# Reading an antibody interface on a Burkholderia phage portal protein

## The starting design

The target is a phage portal protein from Burkholderia, possibly a single domain of it, and the binder is an antibody Fv.

Target sequence: MSAAACILYSDVPERLLVSAIRHRDGVTEADLIAFDECPFSGEITETEHGTQIAFPWPRNRTMRHAIGDWLTHHGINFAVVM

Starting design: VH: EVKLVESGGGLVQPGGSRKLSCAASGFTFRKNMMAWVRQAPGKGPEWVAFIMRNGIFNYYADTVTGRFTISRENAKNTLYLEMSSLRSEDTAMYYCARQKRIFGKIPVIDYWGQGTSVTVSS VL: DVVMTQTPLSLPVSLGDQASISCRSSQSLEWLKLDTQLHWYLQKPGQSPKLLIYKVSNRYSGVPDRFSGSGSGTDFTLKISRVEAEDLGVYFCSQGLGFIETFGGGTKLEIK

This is the structural model for those sequences.
Amino acid sequence: MSAAACILYSDVPERLLVSAIRHRDGVTEADLIAFDECPFSGEITETEHGTQIAFPWPRNRTMRHAIGDWLTHHGINFAVVM
Amino acid sequence: EVKLVESGGGLVQPGGSRKLSCAASGFTFRKNMMAWVRQAPGKGPEWVAFIMRNGIFNYYADTVTGRFTISRENAKNTLYLEMSSLRSEDTAMYYCARQKRIFGKIPVIDYWGQGTSVTVSS
Amino acid sequence: DVVMTQTPLSLPVSLGDQASISCRSSQSLEWLKLDTQLHWYLQKPGQSPKLLIYKVSNRYSGVPDRFSGSGSGTDFTLKISRVEAEDLGVYFCSQGLGFIETFGGGTKLEIK
């Protein structure tokens, strides 16, 4: 299992949702969302605590910083789940 | 027609500096994320640096961090790479590259410039 | 850290032959359903690389249909159904991770 940066869907500013592209993968059936200038698409999941989005939290430090910068720049609180 | 034309390469001594330029035309430069990619002789390409559309965030390969600086002037349709403390392993053809979201999801390099050669030799 | 390994290093052909080039990654490219960002580039002699196939099997604009890509997991293949002189050069695969791409070492397609 790869680490992920997890957020609540409800914490995403509406301005980002308007331009986001949502897509269900035909092979894996993952429900994906792509945000402008975000380095990764996130996987949308429904949990008992609400709708969440999980982004890759890669071992590559540069891309880890890039996803963290994007979330912080937009004021979105996130938790890393290992 | 999309064009990316690199300049500023040449022979440089170890520890030296160079500033590369890339002139862009044929697309809306300010709306595209951009990268530098290099290719040593006989080897595969290596990503070097990446810059957001408005230049707020820049990212570098570990091999160049602290020595290279990517920047852009959107009003001039120009991308830059400032290189310092050059080493022999930096010898390569340097390409300006456009990143585009194909399928609207993940950036991919869809256009490479012609390249400018940098040779670091004593 | 992903390593992309291409085989063969050199592929001699006659014009009109079929050609098959393999790309293998050191890690599965599907661990977040985003790992299928596998691309192919052609670098003709004296030229810069050009995008040929993106996301495993999608031909970029202007790429002839004799080129096809396939694969999953760690193993990917580029096929050319009938090699033409303009197809000669070095083929690179790459794996995307966010804004970066990691490239293979290349496969040279050349005349016997």
């Amino acid at each position: 299992m790869s680490a992920a940066a997890c957020i609540l869907y409800s914490d995403v500013p509406e301005r980002l949702l308007v331009s986001a592209i949502r897509h269900r993968d035909g092979v894996t059936e993952a429900d994906l969302i792509a945000f402008d200038e975000c380095p990764f698409s996130g996987e949308i999941t429904e949990t008992e605590h609400g709708t969440q989005i999980a982004f890759p939290w890669p071992r590559n430090r540069t891309m880890r910083h890039a996803i963290g910068d994007w979330l912080t720049h937009h004021g979105i609180n996130f938790a890393v789940v290992m | 027609e999309v064009k990316l034309v690199e300049s500023g390469g040449g022979l440089v001594q170890p520890g030296g500096s160079r500033k590369l330029s890339c002139a862009a035309s044929g697309f809306t430069f300010r709306k595209n994320m951009m990268a530098w990619v290099r290719q040593a002789p006989g080897k595969g390409p290596e990503w070097v640096a990446f810059i957001m559309r408005n230049g707020i965030f820049n990212y570098y390969a570990d091999t160049v961090t602290g020595r290279f600086t990517i920047s852009r002037e959107n009003a001039k349709n120009t991308l830059y790479l400032e290189m310092s403390s050059l080493r022999s392993e930096d010898t390569a053809m340097y390409y300006c590259a456009r990143q585009k979201r194909i399928f609207g999801k993940i950036p991919v390099i869809d256009y490479w410039g012609q390249g400018t050669s940098v040779t670091v030799s004593s | 850290d992903v390593v992309m390994t291409q085989t063969p290093l050199s592929l001699p052909v006659s014009l009109g032959d079929q050609a098959s080039i393999s790309c293998r990654s050191s890690q599965s490219l599907e661990w977040l359903k985003l790992d299928t960002q596998l691309h192919w580039y052609l670098q003709k002699p004296g030229q810069s690389p050009k995008l040929l196939i993106y996301k495993v099997s999608n031909r970029y604009s202007g790429v002839p249909d004799r080129f096809s890509g396939s694969g999953s997991g760690t193993d990917f293949t580029l096929k050319i159904s009938r090699v033409e002189a303009e197809d000669l050069g070095v083929y690179f695969c790459s794996q995307g991770l966010g804004f970066i791409e990691t490239f293979g070492g290349g496969t040279k397609l050349e005349i016997k």

Every structure and binding outcome here is an in silico prediction, not a measurement. Numbering is sequential along each chain. Binder residues are marked heavy or light, and unmarked residues belong to the target.

The Fv sits over a target loop running from F35 to S41 and a neighbouring helix. Heavy R53 forms salt bridges with the loop's acidic pair, D36 and E37, while heavy M33 and M52 lean on E37 and heavy R101 hydrogen-bonds to the loop backbone. Heavy F57 and Y59 lie along the helix. In CDR-L3, light L97, F99 and I100 gather around M63, and CDR-L1 reaches out to S2, T28, E43 and P56.

## The edges of the footprint

The mutant heavy M52->A + heavy K105->S + light W31->S scores above the starting design. All three side chains shrink and loosen their contacts: heavy position 52 with E37 in the loop, heavy position 105 with H23 on a strand, and light position 31 with S2 near the target's N-terminus. Light K33 also leaves T28, but heavy I56 gains H73 and heavy F57 gains W70. Shedding bulk may let CDR-H2 settle against the helix, though no single substitution can be credited. This mutant becomes the current lead, and all three changes carry forward.

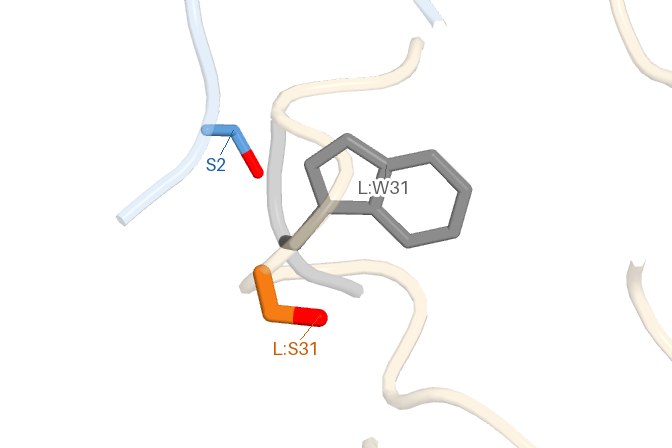
Light W31->S beside S2, with the old side chain in gray, the new one in orange and the target in blue. The close-ups each come from a single predicted structure, whose polar contacts are dashed; the discussion ignores those that don't recur across predictions.

## The helix face and the loop beside it

Heavy Y59->R, in CDR-H2, is predicted to be strongly deleterious relative to the current lead. The tyrosine rests on T62, M63 and A66 and hydrogen-bonds to D69. With arginine, the model cannot place the binder reliably. Arginine could in principle pair with D69, but a flexible, charged chain is probably a poor replacement for a ring lying across this helix.

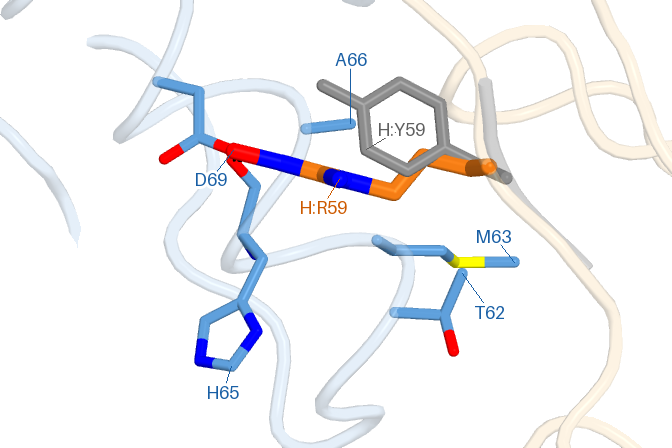
Heavy Y59->R with T62, M63, A66 and D69.

Light F99->H, in CDR-L3, scores far below the current lead. The phenylalanine covers E37, C38 and P39, whereas histidine keeps only P39. Light E30 picks up V27, but the helix contacts suffer: heavy F57 loses D69, and heavy Y59 loses both T62 and its hydrogen bond to D69. A smaller, more polar ring seems to fit the loop less well, with effects that reach the heavy chain.

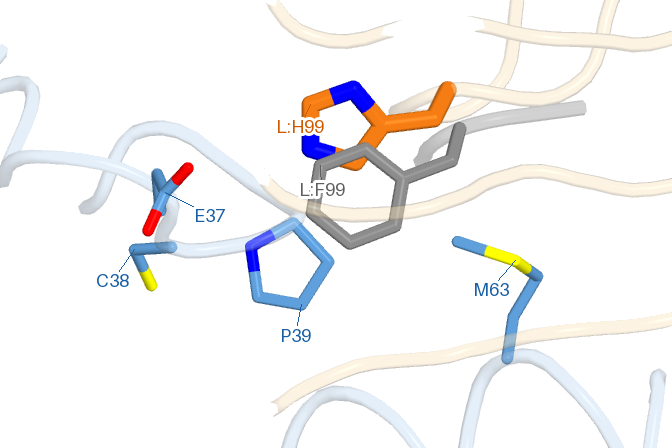
Light F99->H with E37, C38, P39 and M63.

With light F99->K, the binder is predicted to bind much more weakly than the current lead. No dependable pose emerges to replace the phenylalanine's contacts with the loop, even though E37 offers an opposite charge. Together with the histidine result, this suggests that the surface around C38 and P39 favors a nonpolar ring.

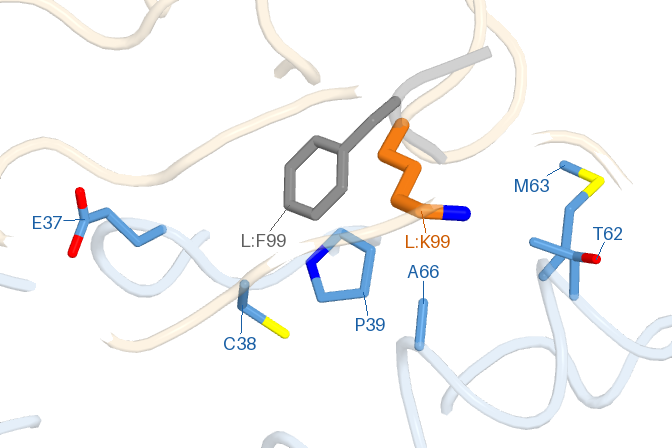
Light F99->K with E37, C38, P39 and M63.

Heavy R101->K + light L97->Y + light I100->L falls far below the current lead. In CDR-H3, the arginine's hydrogen bond to the A34 backbone gives way to glancing lysine contacts with A34, F35 and D36. In CDR-L3, the tyrosine retains F40, P58 and M63 but not N60, and the new leucine meets M63 as isoleucine does. The lost bond or the bulkier ring could matter, but these modest contact changes do not explain so large a drop.

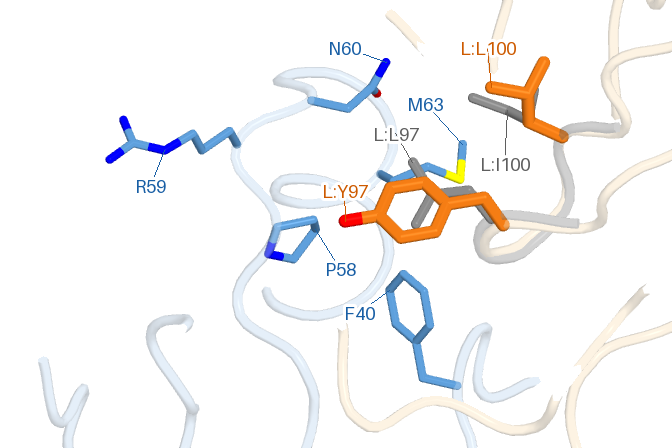
Light L97->Y + light I100->L with F40, P58, N60 and M63.

Heavy M33->L + heavy R53->K + light G98->R is predicted to be highly deleterious. In the current lead, heavy M33 and R53 both engage E37, the arginine also pairs with D36, and light G98 skims P39, F40 and M63. The mutant has no trustworthy pose to compare. A long, charged side chain in the glycine's largely nonpolar surroundings is a plausible problem, but this mutant cannot separate the three effects.

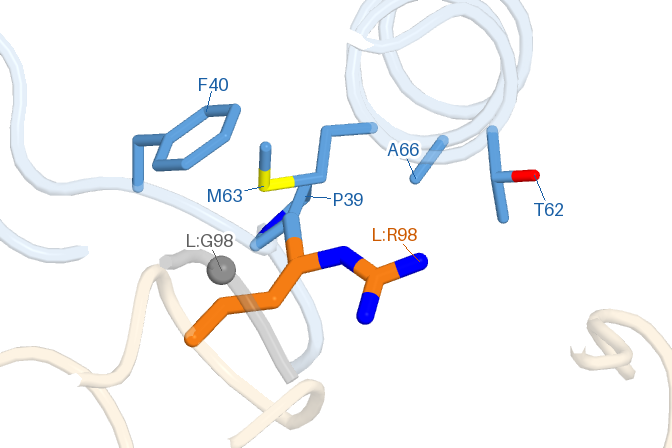
Light G98->R with P39, F40 and M63.

The combination heavy I106->Y + light T36->S + light G98->S also scores far below the current lead. Heavy I106 in CDR-H3 rests against F40, while its tyrosine replacement only brushes S41. Light position 36 gives up faint contacts with D25 and V27. Light S98 gains a hydrogen bond to the P39 backbone and presses against P39 and F40, yet light L34 loses P56 and light L97 loses P58 and N60. Added bulk near F40 may shift the light chain, at a cost the new bond does not repay.

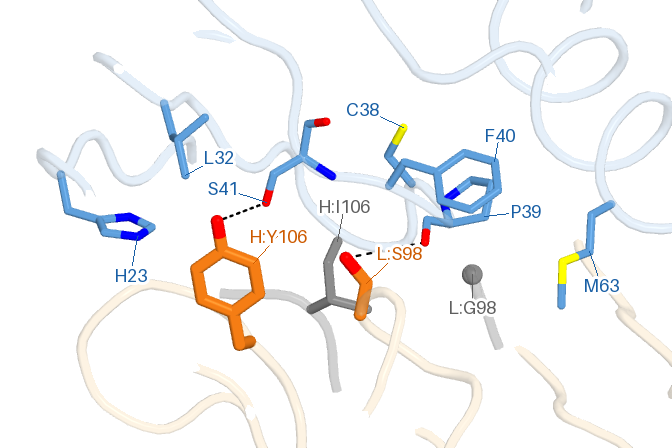
Heavy I106->Y + light G98->S with P39, F40, S41 and M63.

Heavy Y59->D is predicted to bind far more weakly than the current lead. The model finds no convincing arrangement for the complex. Aspartate removes the ring that covers T62, M63 and A66 and brings a negative charge near D69, both likely liabilities.

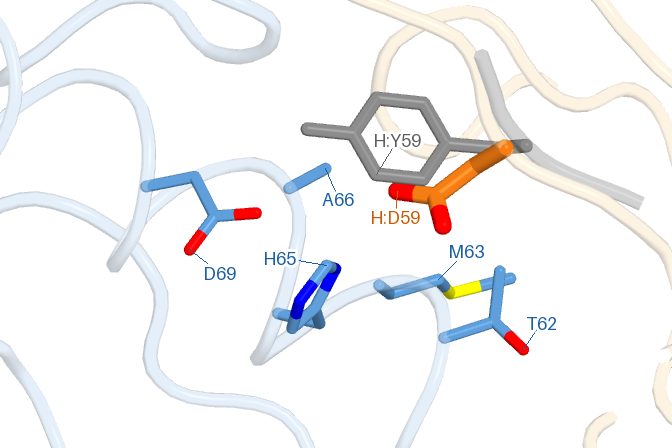
Heavy Y59->D with T62, M63, A66 and D69.

Heavy Y59->W + heavy G104->Q + light V56->I scores below the current lead. The tryptophan keeps A66 and reaches P39, but gives up T62, M63 and the D69 hydrogen bond, and heavy F57 loses D69 too. Heavy W47 and Y60 now contact T62, and heavy D62 forms a salt bridge with R61. Heavy Q104 meets H23, while light position 56 stays clear of the target. The larger ring appears to seat the helix differently, although its effect is not isolated.

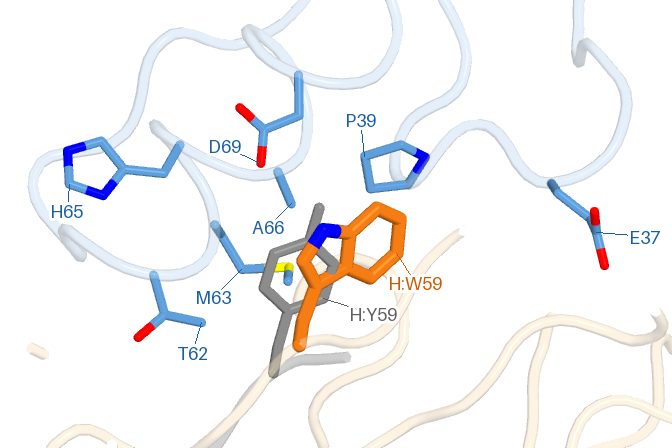
Heavy Y59->W with P39, T62, M63, A66 and D69.

On its own, heavy Y59->H is predicted to be strongly deleterious. Histidine touches H65, A66 and D69, without the hydrogen bond or the contacts with T62 and M63. Heavy W47 again meets T62 and heavy D62 pairs with R61, while light L34 loses P56. An aromatic ring alone seems insufficient: tyrosine probably suits the site because it covers the helix and also carries a hydroxyl out to D69.

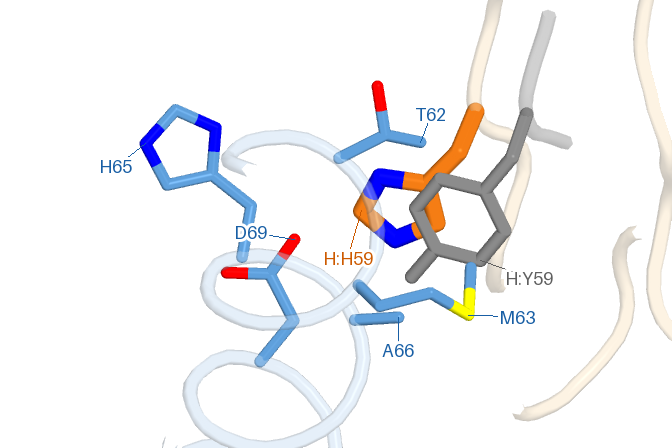
Heavy Y59->H with T62, M63, H65, A66 and D69.

## The strands and the acidic pair

Heavy G104->L + light K55->T + light L97->S is predicted to be neutral, and the current lead stays. Heavy L104 reaches H23, where the glycine only grazes I21 and A34, and light position 55 loses its faint touch on H23. Light S97 makes only marginal contact with the patch around F40, P58 and M63. Meanwhile, light K33 gains A30 and a salt bridge with E43, and light L34 gains S41. Either the leucine at light position 97 is dispensable or these gains offset its loss.

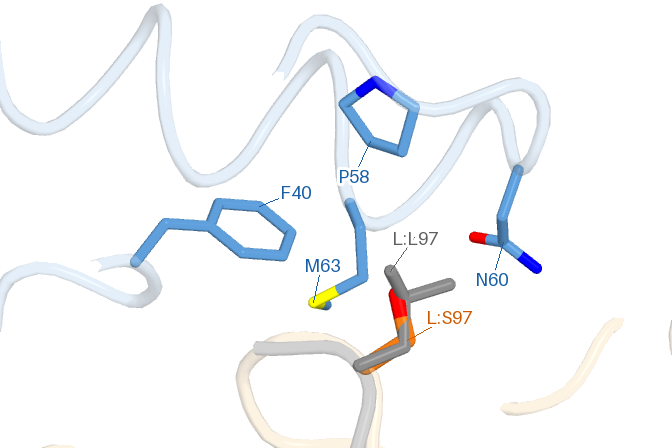
Light L97->S with F40, P58, N60 and M63.

Light K33->H, in CDR-L1, scores level with the current lead and is not kept. Neither side chain makes lasting contact with the target, which probably explains the tolerance. Neighbouring light L34 gains contacts with the target's L32 and E43, without a predicted benefit.

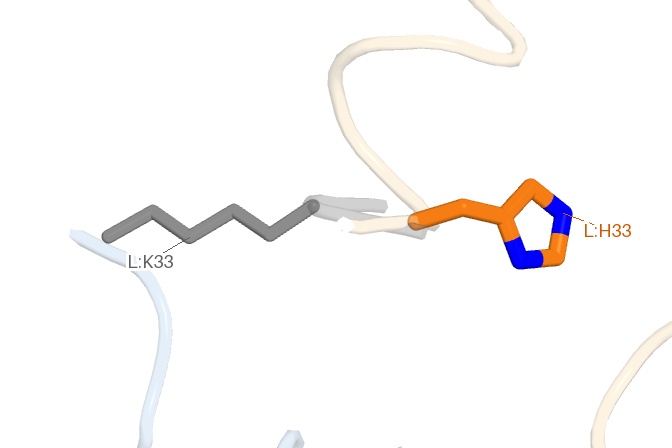
Light K33->H, with the old binder laid onto the new pose and no target residue close enough to draw.

Heavy R53->K, in CDR-H2, is predicted to bind more tightly than the current lead. Lysine keeps the salt bridge with D36, along with the backbone hydrogen bond and side-chain contact with E37. The E37 salt bridge disappears, as does the contact between heavy F57 and W70, so the contacts do not explain the gain. The result does suggest that the earlier drop with heavy M33->L + heavy R53->K + light G98->R arose from the other substitutions or from the combination. The lysine carries forward in the new current lead.

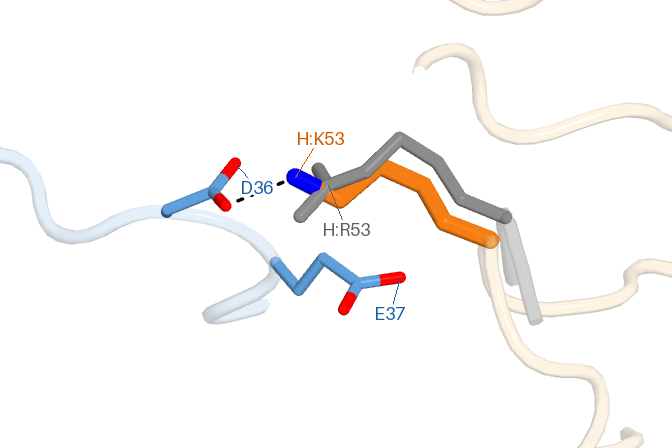
Heavy R53->K with D36 and E37.

Light D35->N, in CDR-L1, scores about the same as the current lead and is not retained. The aspartate sits close to the like-charged D25, while asparagine lightly touches H23, D25, L32 and S41. Removing the charge looks attractive, but any repulsion here appears to cost little.

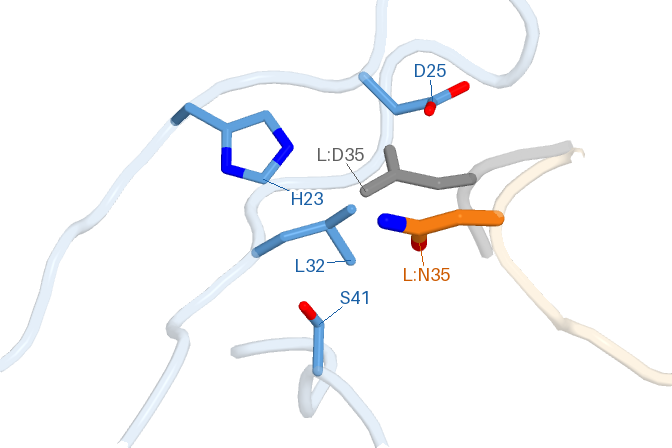
Light D35->N with H23, D25, L32 and S41.

Heavy I106->Q is predicted to be neutral, leaving the current lead in place. The isoleucine lies against P39 and F40. Glutamine keeps F40, and light F99 gains A66. Its methylene groups may supply enough nonpolar surface for a position that does not seem to need a strictly hydrophobic residue.

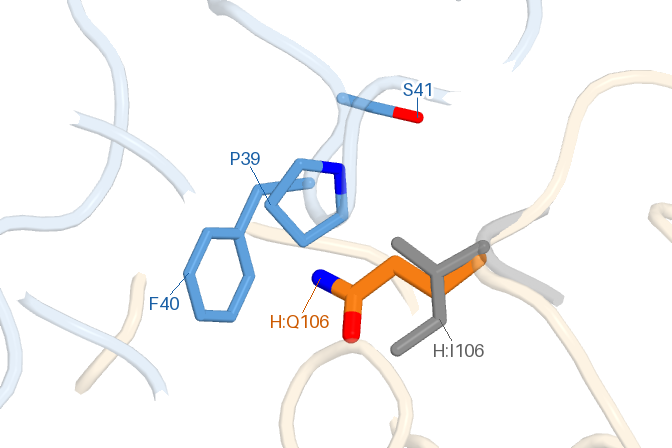
Heavy I106->Q with P39, F40 and S41.

Heavy M33->N + heavy R101->K + light D35->V is predicted to bind more weakly than the current lead. The asparagine in CDR-H1 loses the methionine's contact with E37. Heavy K101 hydrogen-bonds to the backbone of F35 and C38, but lacks the arginine's contact with A34, and light V35 stays off the target. Heavy I106 loses F40, while heavy F57 gains W70 and light I100 gains T62. Since the charge at light position 35 seems unimportant, the heavy-chain substitutions are the likelier causes, though neither is tested alone.

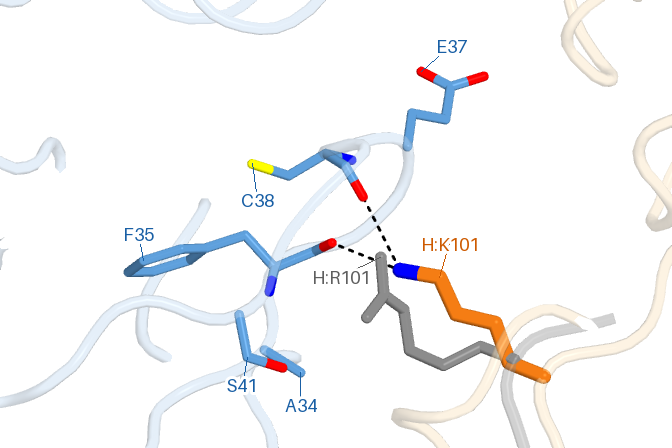
Heavy R101->K with A34, F35, E37 and C38.

Heavy K53->Y scores below the current lead. Tyrosine lies against D36 and E37 and preserves the backbone hydrogen bond, but cannot form the salt bridge. Heavy A52 and F57 gain E37, and heavy F57 also gains W70, while heavy M33 loses E37. With both lysine and arginine able to pair with D36, the acidic pair seems to favor a positive charge over extra ring surface.

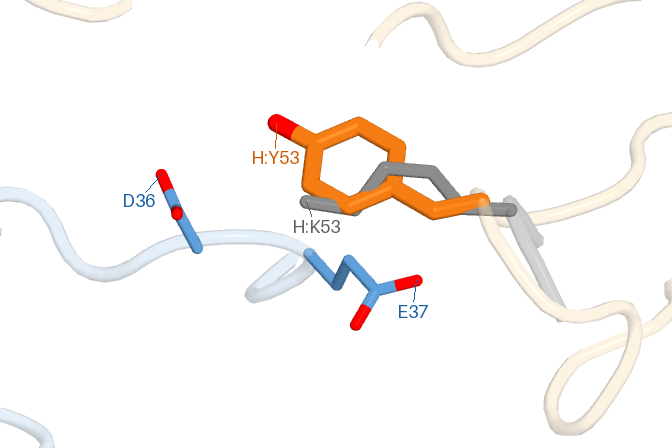
Heavy K53->Y with D36 and E37.

Heavy Y59->S + heavy G104->F + light S31->T is predicted to be strongly deleterious. In the current lead, heavy Y59 holds the helix, heavy G104 skirts I21, H23 and S41, and light S31 makes a backbone hydrogen bond with S2. The mutant's placement is too uncertain to interpret. Losing the tyrosine is the likeliest cause, given the other variants there, but its companions may contribute.

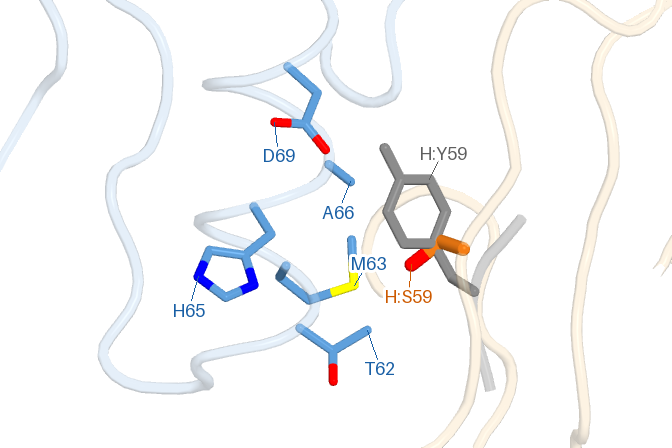
Heavy Y59->S with T62, M63, A66 and D69.

## What the target wants

The best design overall carries heavy M52->A + heavy R53->K + heavy K105->S + light W31->S. It scores far above the starting design, and its interface is predicted with confidence.

Final design: VH: EVKLVESGGGLVQPGGSRKLSCAASGFTFRKNMMAWVRQAPGKGPEWVAFIAKNGIFNYYADTVTGRFTISRENAKNTLYLEMSSLRSEDTAMYYCARQKRIFGSIPVIDYWGQGTSVTVSS VL: DVVMTQTPLSLPVSLGDQASISCRSSQSLESLKLDTQLHWYLQKPGQSPKLLIYKVSNRYSGVPDRFSGSGSGTDFTLKISRVEAEDLGVYFCSQGLGFIETFGGGTKLEIK

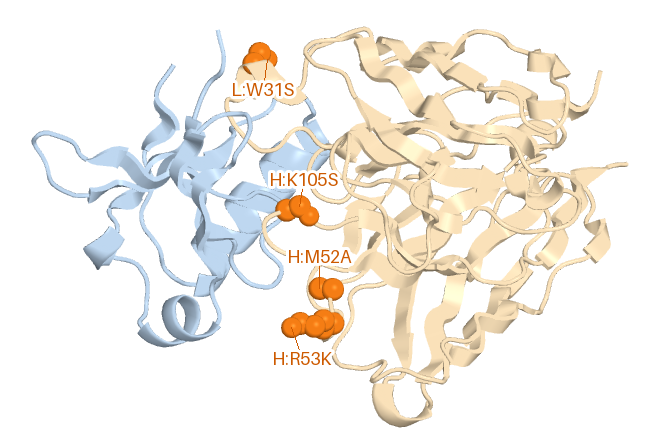
The whole final complex, with the target in pale blue, the binder in pale orange and the side chains that differ from the start as orange spheres.

The predictions favor tyrosine at heavy position 59, covering T62, M63 and A66 and bonding to D69, and phenylalanine at light position 99, against C38, P39 and M63. Every mutant altering either scores lower. Beside D36 and E37, they favor a positive charge at heavy position 53, with lysine ahead of arginine. Heavy I56 and F57 and light I100 add nonpolar contact along the helix in the final model.

Smaller side chains at heavy positions 52 and 105 and light position 31 are favored as a set. Heavy M33, heavy R101 and light G98 are prudent to keep, although the evidence comes only from combined substitutions. Light positions 33 and 35 and heavy position 106 tolerate the single changes tried.

The predictions argue against replacing the two key aromatic rings, even with charges that seem to complement the target, and against removing the charge beside D36. More tentatively, they disfavor added bulk around P39 and F40. Extra contacts alone are a poor guide on this target, since several mutants gain them and still score lower.